# A nanobody interface on a bacterial carbonic anhydrase

The target was a bacterial carbonic anhydrase, an enzyme that interconverts carbon dioxide and bicarbonate. The site comprised two helical stretches and nearby loops, mixing charged and nonpolar side chains.

Target sequence: MIYDEIDRKMNERTEWVLRRQMGIPNNRKLFVLACMDERLPVEDVLGIGLGDAHIFRNAGGLVTDDVIRSAVLTTRFFGTEEIIIVNHTECGMMSASPDQIMNALQQRVPDLLNGLAVDPLLPEFRLTDMDAYYRWLKMFEDVDQTAEAQIGFLRNHPLIPDHVEIHAYIYEVETGSLRRPHVRLGDRVNTAKAMQQG

Starting nanobody (VHH) sequence: QVQLQESGGGLVQAGGSLRLSCAASGNISSIYYDGWYRQAPGKEREFVAGITSWKSSYADSVKGRFTISRDNAKNTVYLQMNSLKPEDTAVYYCAAFDDLTQRFYWGQGTQVTVSS

This is the structural model for those sequences.
Amino acid sequence: MIYDEIDRKMNERTEWVLRRQMGIPNNRKLFVLACMDERLPVEDVLGIGLGDAHIFRNAGGLVTDDVIRSAVLTTRFFGTEEIIIVNHTECGMMSASPDQIMNALQQRVPDLLNGLAVDPLLPEFRLTDMDAYYRWLKMFEDVDQTAEAQIGFLRNHPLIPDHVEIHAYIYEVETGSLRRPHVRLGDRVNTAKAMQQG
Amino acid sequence: QVQLQESGGGLVQAGGSLRLSCAASGNISSIYYDGWYRQAPGKEREFVAGITSWKSSYADSVKGRFTISRDNAKNTVYLQMNSLKPEDTAVYYCAAFDDLTQRFYWGQGTQVTVSS
């Protein structure tokens, strides 16, 4: 278990003095939202290093309420001028439907139908409200369209300053390459022609 | 399901104006972002303008010339295009993003041709 290894090594850190000298504003004035998938080496893919960004990782690299909260804080109070979203191909958030996830949860935790509040301090999200569940989970089918929608949302959010540059990239796990999203007709993105042209 | 229908395209001389319309129908209650995109022959589809209930944004190439707006009573999004240039020639698509399905819905496109 990793906690045993951490316990054995936690007093061996020597870099903390240098890191303590770093301020809360980061060197690149950068906020990164990326998928938590282990195949996505965010710093390496973006060519950034220690102290260069505020980095947020979640399931899918998706603009959730906590991402919005973090983006507002970093851009309005900590000097961030740029937001980069990194989504990736073969993302786990494309591999199942919300209904399949709910069915799996109901088999393991049958009391979920009793109106469980996901966060008891914010009780308006109940797992028995299917519309709220779909919006909370945010599973998607097209990574390029998802990336485009997310930057459109943030660019047009009143709490994000107008001067903040917002861009999205797709990391291709198949090749290790980074590209811009290709915004195409939704139902045509998976055709042989559309895929061959990308 | 969301259906989008563009109208208002056509042929116009450089410096002229057009107004595109995008009428939405179906299950539209979960749409929170609308956009206009365009595609010239042999090029990728590119962002032109986007709008939420709060504000709008534009590609640099169209800022000051184009205006996106929404009429919620008619469920219609507009693109007012002024000072048109030959490089604005493209098929224009409206798009709407549905928060429940996590997908874009697209119109069929409307041709805009700007002659020099």
């Amino acid at each position: 278990m990793i906690y045993d290894e951490i316990d054995r090594k936690m007093n061996e850190r020597t870099e903390w003095v240098l890191r303590r000298q770093m301020g809360i504003p980061n060197n690149r004035k950068l906020f990164v939202l990326a998928c938590m998938d282990e195949r996505l080496p965010v710093e390496d893919v973006l060519g950034i290093g220690l102290g260069d960004a505020h980095i947020f990782r979640n399931a899918g690299g998706l603009v959730t309420d906590d991402v919005i909260r973090s983006a507002v804080l970093t851009t309005r109070f900590f000097g961030t001028e740029e937001i980069i979203i990194v989504n990736h191909t073969e993302c786990g958030m494309m591999s199942a439907s919300p209904d399949q996830i709910m069915n799996a949860l109901q088999q393991r935790v049958p009391d979920l139908l009793n109106g469980l509040a996901v966060d008891p301090l914010l009780p308006e999200f109940r797992l028995t409200d299917m519309d709220a569940y779909y919006r909370w989970l945010k599973m998607f089918e097209d990574v390029d369209q998802t990336a485009e929608a997310q930057i459109g949302f943030l660019r047009n959010h009143p709490l994000i300053p107008d001067h903040v540059e917002i861009h999205a990239y797709i990391y291709e796990v198949e090749t290790g390459s980074l590209r811009r999203p290709h915004v195409r007709l939704g139902d045509r993105v998976n055709t042989a022609k559309a895929m061959q042209q990308g | 399901q969301v259906q989008l229908q563009e109208s208002g395209g056509g042929l116009v001389q450089a410096g002229g104006s057009l107004r595109l319309s995008c009428a939405a129908s179906g299950n539209i209650s979960s749409i929170y972002y609308d956009g206009w995109y365009r595609q010239a022959p042999g090029k990728e589809r590119e962002f032109v303008a986007g709008i939420t209930s709060w504000k709008s944004s534009y590609a640099d190439s169209v800022k000051g010339r184009f205006t996106i707006s929404r009429d919620n009573a008619k469920n219609t999004v507009y693109l007012q295009m002024n000072s048109l240039k030959p490089e604005d020639t493209a098929v224009y698509y409206c798009a709407a993003f549905d928060d429940l399905t996590q997908r874009f819905y697209w119109g069929q496109g409307t041709q805009v041709t700007v002659s020099s």

All structures were predicted, and the verdicts on binding were computed from them rather than measured. Residues were numbered sequentially along each chain, not by an antibody scheme. Each trial made substitutions in the running best binder and was compared with it.

## CDR2 and the helical face

In trial 1, S57T in CDR2 ranked far worse. The serine had hydrogen-bonded to target N156 through both backbone and side chain, whereas the variant could not be placed reliably. Threonine kept the hydroxyl, so its extra methyl group may have crowded a closely fitted polar contact.

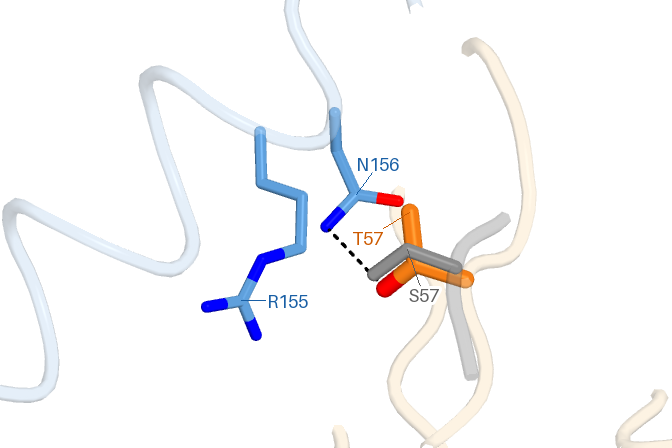
S57T beside target R155 and N156, with the old side chain gray, the new one orange and target residues blue. Here and below, any dashes link polar atoms that lie close in one sampled model; the text counts only contacts that most of the models share.

Trial 2 combined F97L, D99I and L100I in CDR3, for a large predicted loss. Binder F97 had rested on target A149 and L100 on target D131 and Y134, while D99 formed salt bridges with target R135 and K138. No dependable complex emerged. Removing the acid from a basic patch was a plausible cause, though not an isolated one.

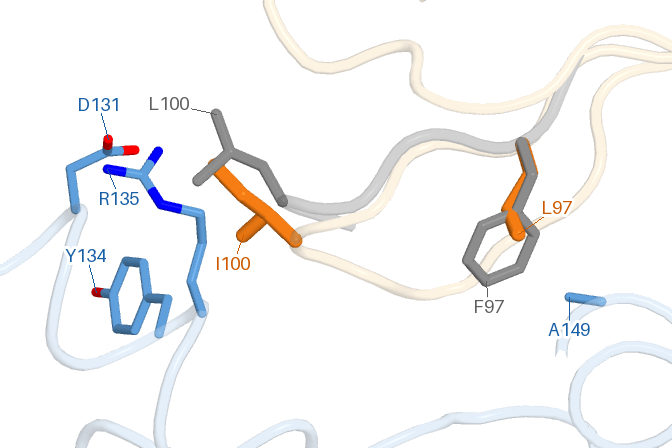
L100I and F97L with target D131, Y134, R135 and A149.

Y32W in CDR1 with F97L, in trial 3, also ranked far worse. The original rings had lain against target F153 and A149, respectively. With one enlarged and the other replaced by a branched chain, the binder's position became too uncertain to assign blame.

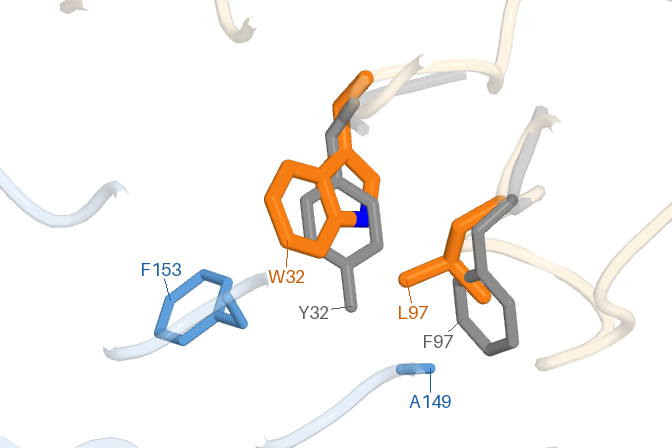
Y32W and F97L near target A149 and F153.

## Charged and polar contacts of the loops

The substitutions of trial 4, W54G, Q102R and R103K, were expected to hurt greatly. Glycine gave up the tryptophan's packing on target F153, H157 and P158. Binder Q102 had fitted against target K138, M139 and F140; arginine lost F140 and brought a like charge near K138, whose bridge to binder D99 disappeared. K103 preserved the salt bridge to target E141, making lost packing and repulsion the likelier causes.

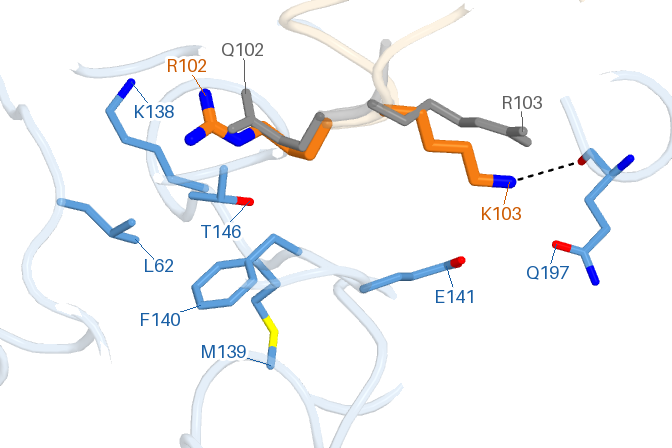
Q102R and R103K with target residues including K138, M139, F140 and E141.

Trial 5, Y32E with S57N, ranked worse. The glutamate traded packing on target F153 for a salt bridge to target R135, which lost its hydrogen bond to binder S30. Asparagine lay against target R155 and N156, keeping the backbone bond to N156 but not the side-chain one. The new ion pair apparently did not repay these costs.

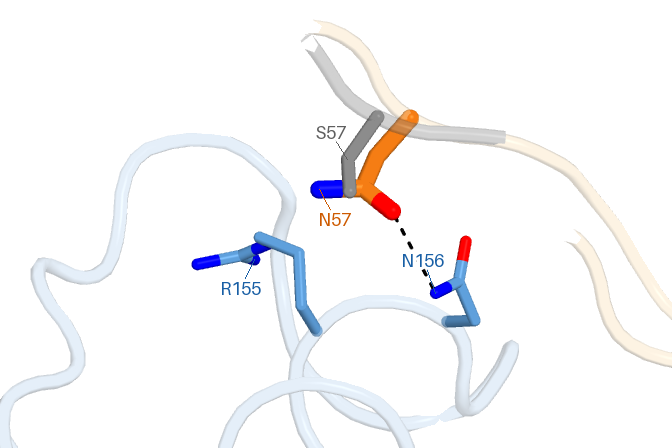
S57N next to target R155 and N156.

A large predicted loss followed Y33D, T52P and S57Q in trial 6. Binder Y33 had covered target G152, while T52 and S57 both hydrogen-bonded to target N156. The variant had no trustworthy placement, but a charge replacing a packed ring and the removal of two bonding hydroxyls were both plausible liabilities.

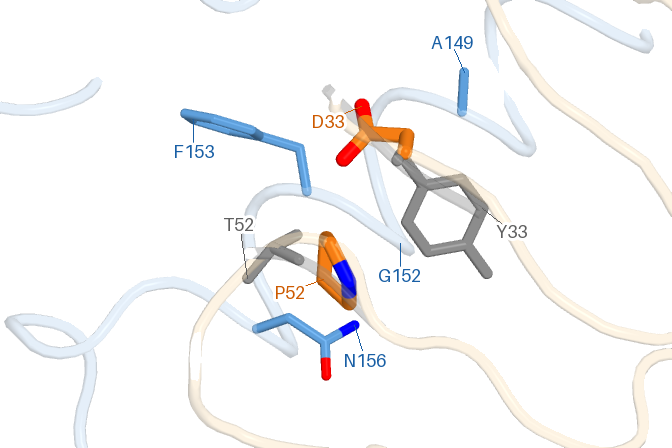
Y33D and T52P, laid onto the earlier design's pose, with target A149, G152, F153 and N156.

In trial 7, R103F alone ranked far worse. The arginine had paired with target E141, whereas phenylalanine only grazed target E141 and Q145. Binder D99 also lost its bridge to target K138, and a new one between framework R45 and target E148 did not compensate. This suggested that position 103 needed a positive charge.

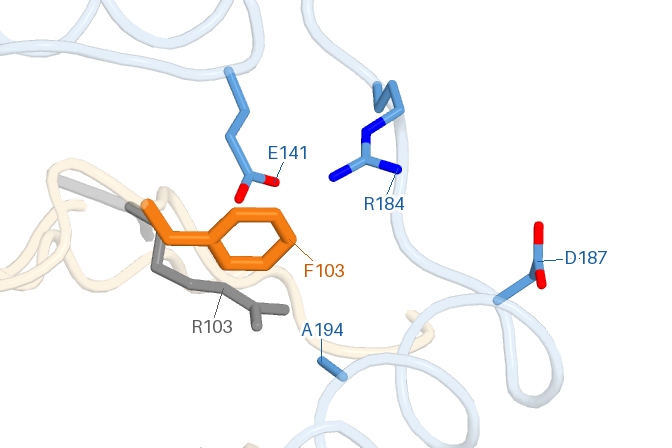
R103F with target E141, R184, D187 and A194.

## CDR3 packing and the edge of CDR2

Trial 8 paired S56N with F97V and was expected to hurt. Binder position 56 remained at the fringe of target N156, and valine still met target A149. However, binder S30 and D99 lost their links to target R135 and K138, respectively, perhaps because the smaller side chain supported the loops less well.

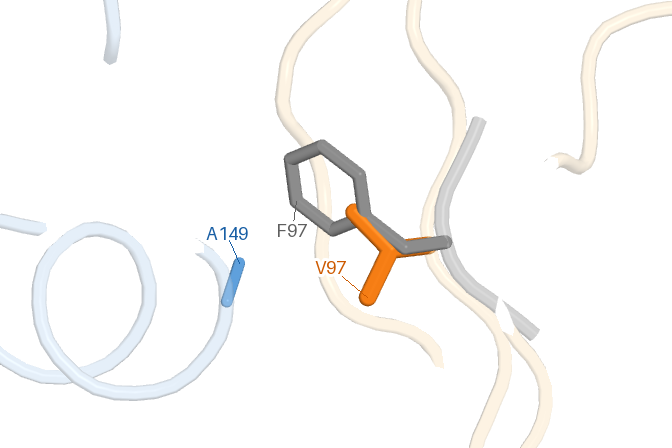
F97V opposite target A149.

L100I and F104M, in trial 9, brought a predicted gain and entered the running best. Isoleucine kept target D131 and Y134 and added R135. Methionine covered target Q145, E148 and A149 as phenylalanine had, though the backbone bond to Q145 was lost, as was the bond from binder S30 to target R135. Closer nonpolar fit may have outweighed those bonds, but neither substitution could be credited alone.

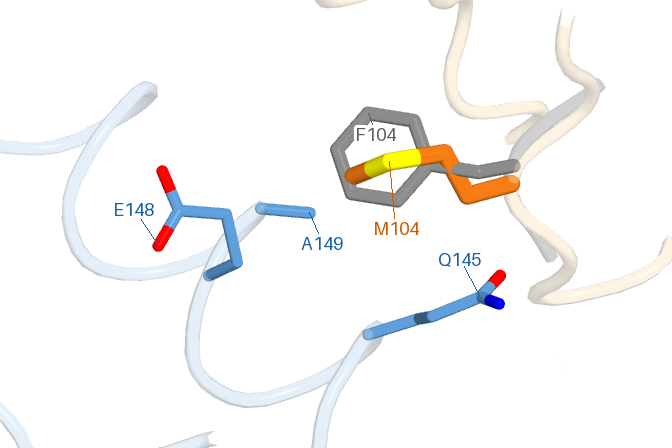
F104M against target Q145, E148 and A149.

Trial 10 introduced S57N, Q102A and R103F, and ranked far worse. The replaced side chains had supplied a hydrogen bond to target N156, packing along target K138 to F140, and the bridge to target E141. The model settled on no convincing arrangement; R103F was a suspect, having been costly by itself.

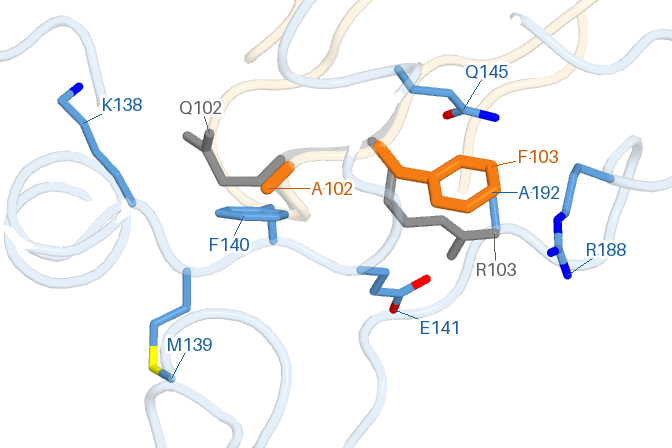
Q102A and R103F near target K138, M139, F140, E141 and Q145.

## The CDR1 and CDR2 flank

Y33L with S56H gave a predicted loss in trial 11. Leucine retained the tyrosine's contact with target G152 and added A149, while histidine, like serine, hardly reached target N156. The contacts did not explain the result, although a flat ring may have suited the exposed surface at a glycine better.

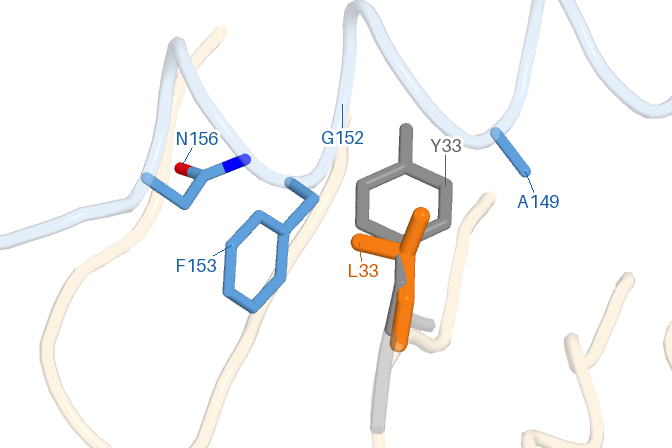
Y33L among target A149, G152, F153 and N156.

Trial 12, comprising S29V, S57A and T101L, was expected to hurt substantially. Valine lost the serine's faint contact with target R135, and position 101 stayed marginal to target M139. Alanine touched target R155 and kept only the backbone bond to N156, and the binder shifted. The missing hydroxyl was a reasonable, unproven explanation.

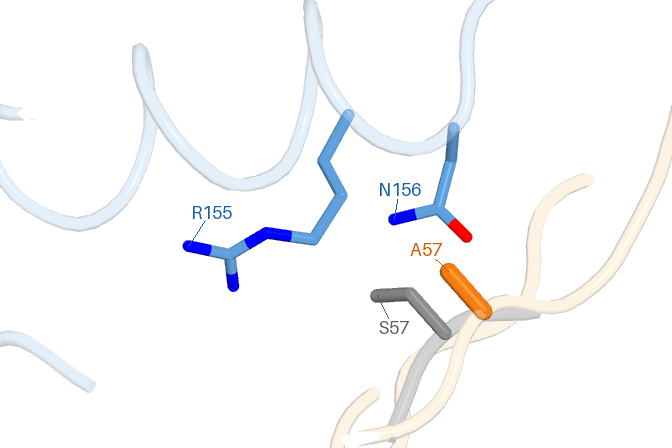
S57A beside target R155 and N156.

In trial 13, Y32M ranked better and was carried forward. Methionine lay against target F153 as tyrosine had, and its flexible, nonpolar chain may have fitted that ring more comfortably. Binder D99 regained a salt bridge to target R135, but that had also happened in the two preceding trials and could not alone explain the gain.

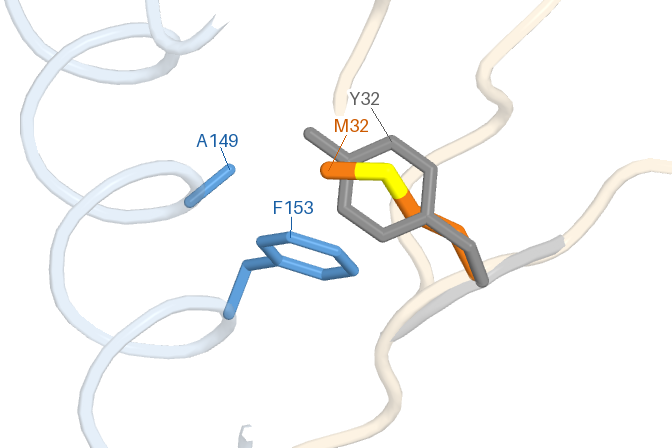
Y32M with target A149 and F153.

S30T, Y33F and S56N together produced a large predicted loss in trial 14. Binder positions 30 and 56 still only brushed target R135 and N156, and phenylalanine still covered target G152. The contacts offered no clear reason for so large an effect from such conservative substitutions.

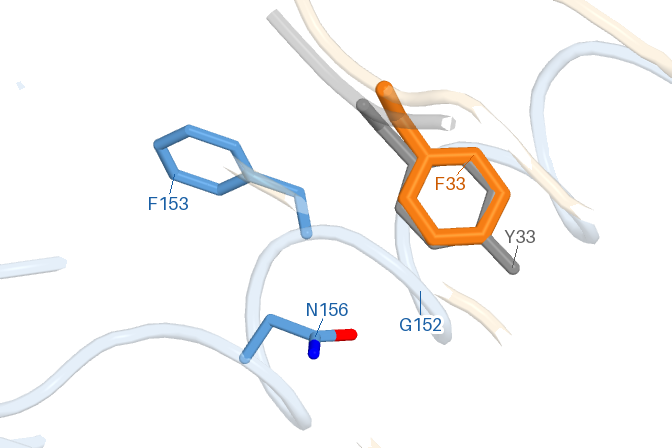
Y33F near target G152, F153 and N156.

## CDR3 along the helices

Trial 15 restored two starting residues, through I100L and M104F, and ranked worse. Leucine lost the contact with target R135, while phenylalanine covered the same target residues as methionine. The reversal supported the I100 and M104 pair, again without separating their contributions.

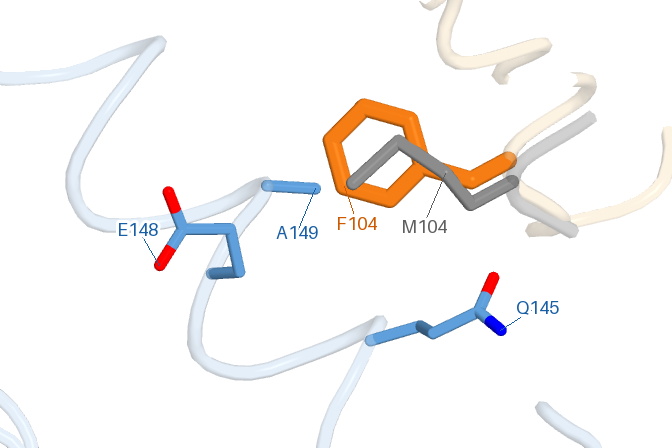
M104F against target Q145, E148 and A149.

In trial 16, S53A, F97W and R103K were expected to help, and all three were kept. Tryptophan extended the packing from target A149 to T146, lysine maintained the bridge to target E141, and binder position 53 made no lasting contact before or after. The broader ring was the most visible change, although its effect was not isolated.

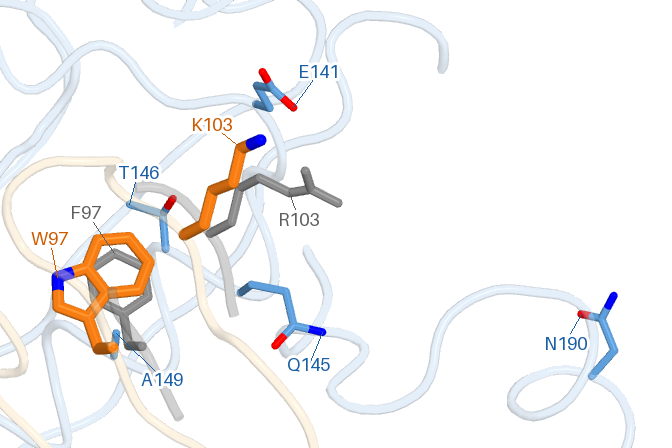
F97W and R103K with target E141, Q145, T146 and A149.

## The whole interface

The overall best design carried Y32M, S53A, F97W, L100I, R103K and F104M. It ranked far better than the start, and its interface was predicted with confidence.

Final sequence: QVQLQESGGGLVQAGGSLRLSCAASGNISSIMYDGWYRQAPGKEREFVAGITAWKSSYADSVKGRFTISRDNAKNTVYLQMNSLKPEDTAVYYCAAWDDITQKMYWGQGTQVTVSS

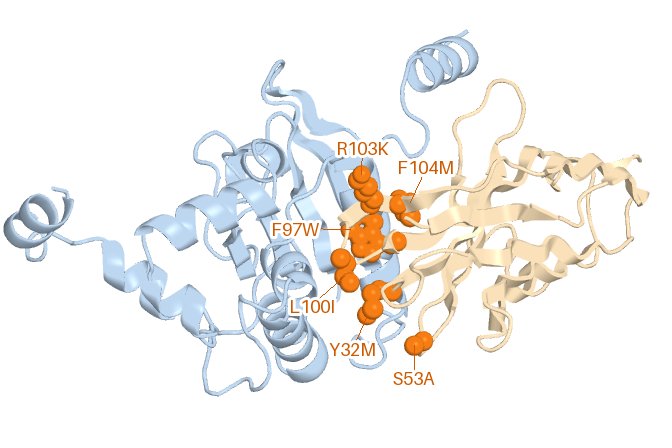
The final complex, with the target pale blue, the binder pale orange and side chains differing from the start as orange spheres.

The predictions favored nonpolar cover for the target's helices: binder Y33 over target G152, W97 on target T146 and A149, I100 beside target Y134 and R135, and M104 along target Q145, E148 and A149. Methionine was preferred to tyrosine at binder position 32, though it was not among the final design's main contacts. Binder W54 and Q102 covered the adjoining loops, and framework Y37 and W106 hydrogen-bonded to target E148 and Q145.

Around this packing, the favored designs kept small hydroxyl residues at binder positions 52 and 57 for target N156, an acid at 99 for target R135 and K138, and positive charges at 55 and 103 for target D162 and E141. The clearest things to avoid were threonine at 57 and phenylalanine at 103, each a large predicted loss alone. Combined substitutions also argued, less directly, against any other replacement of binder S57, replacing Y33, shrinking positions 54 or 97, and placing a positive charge beside target K138.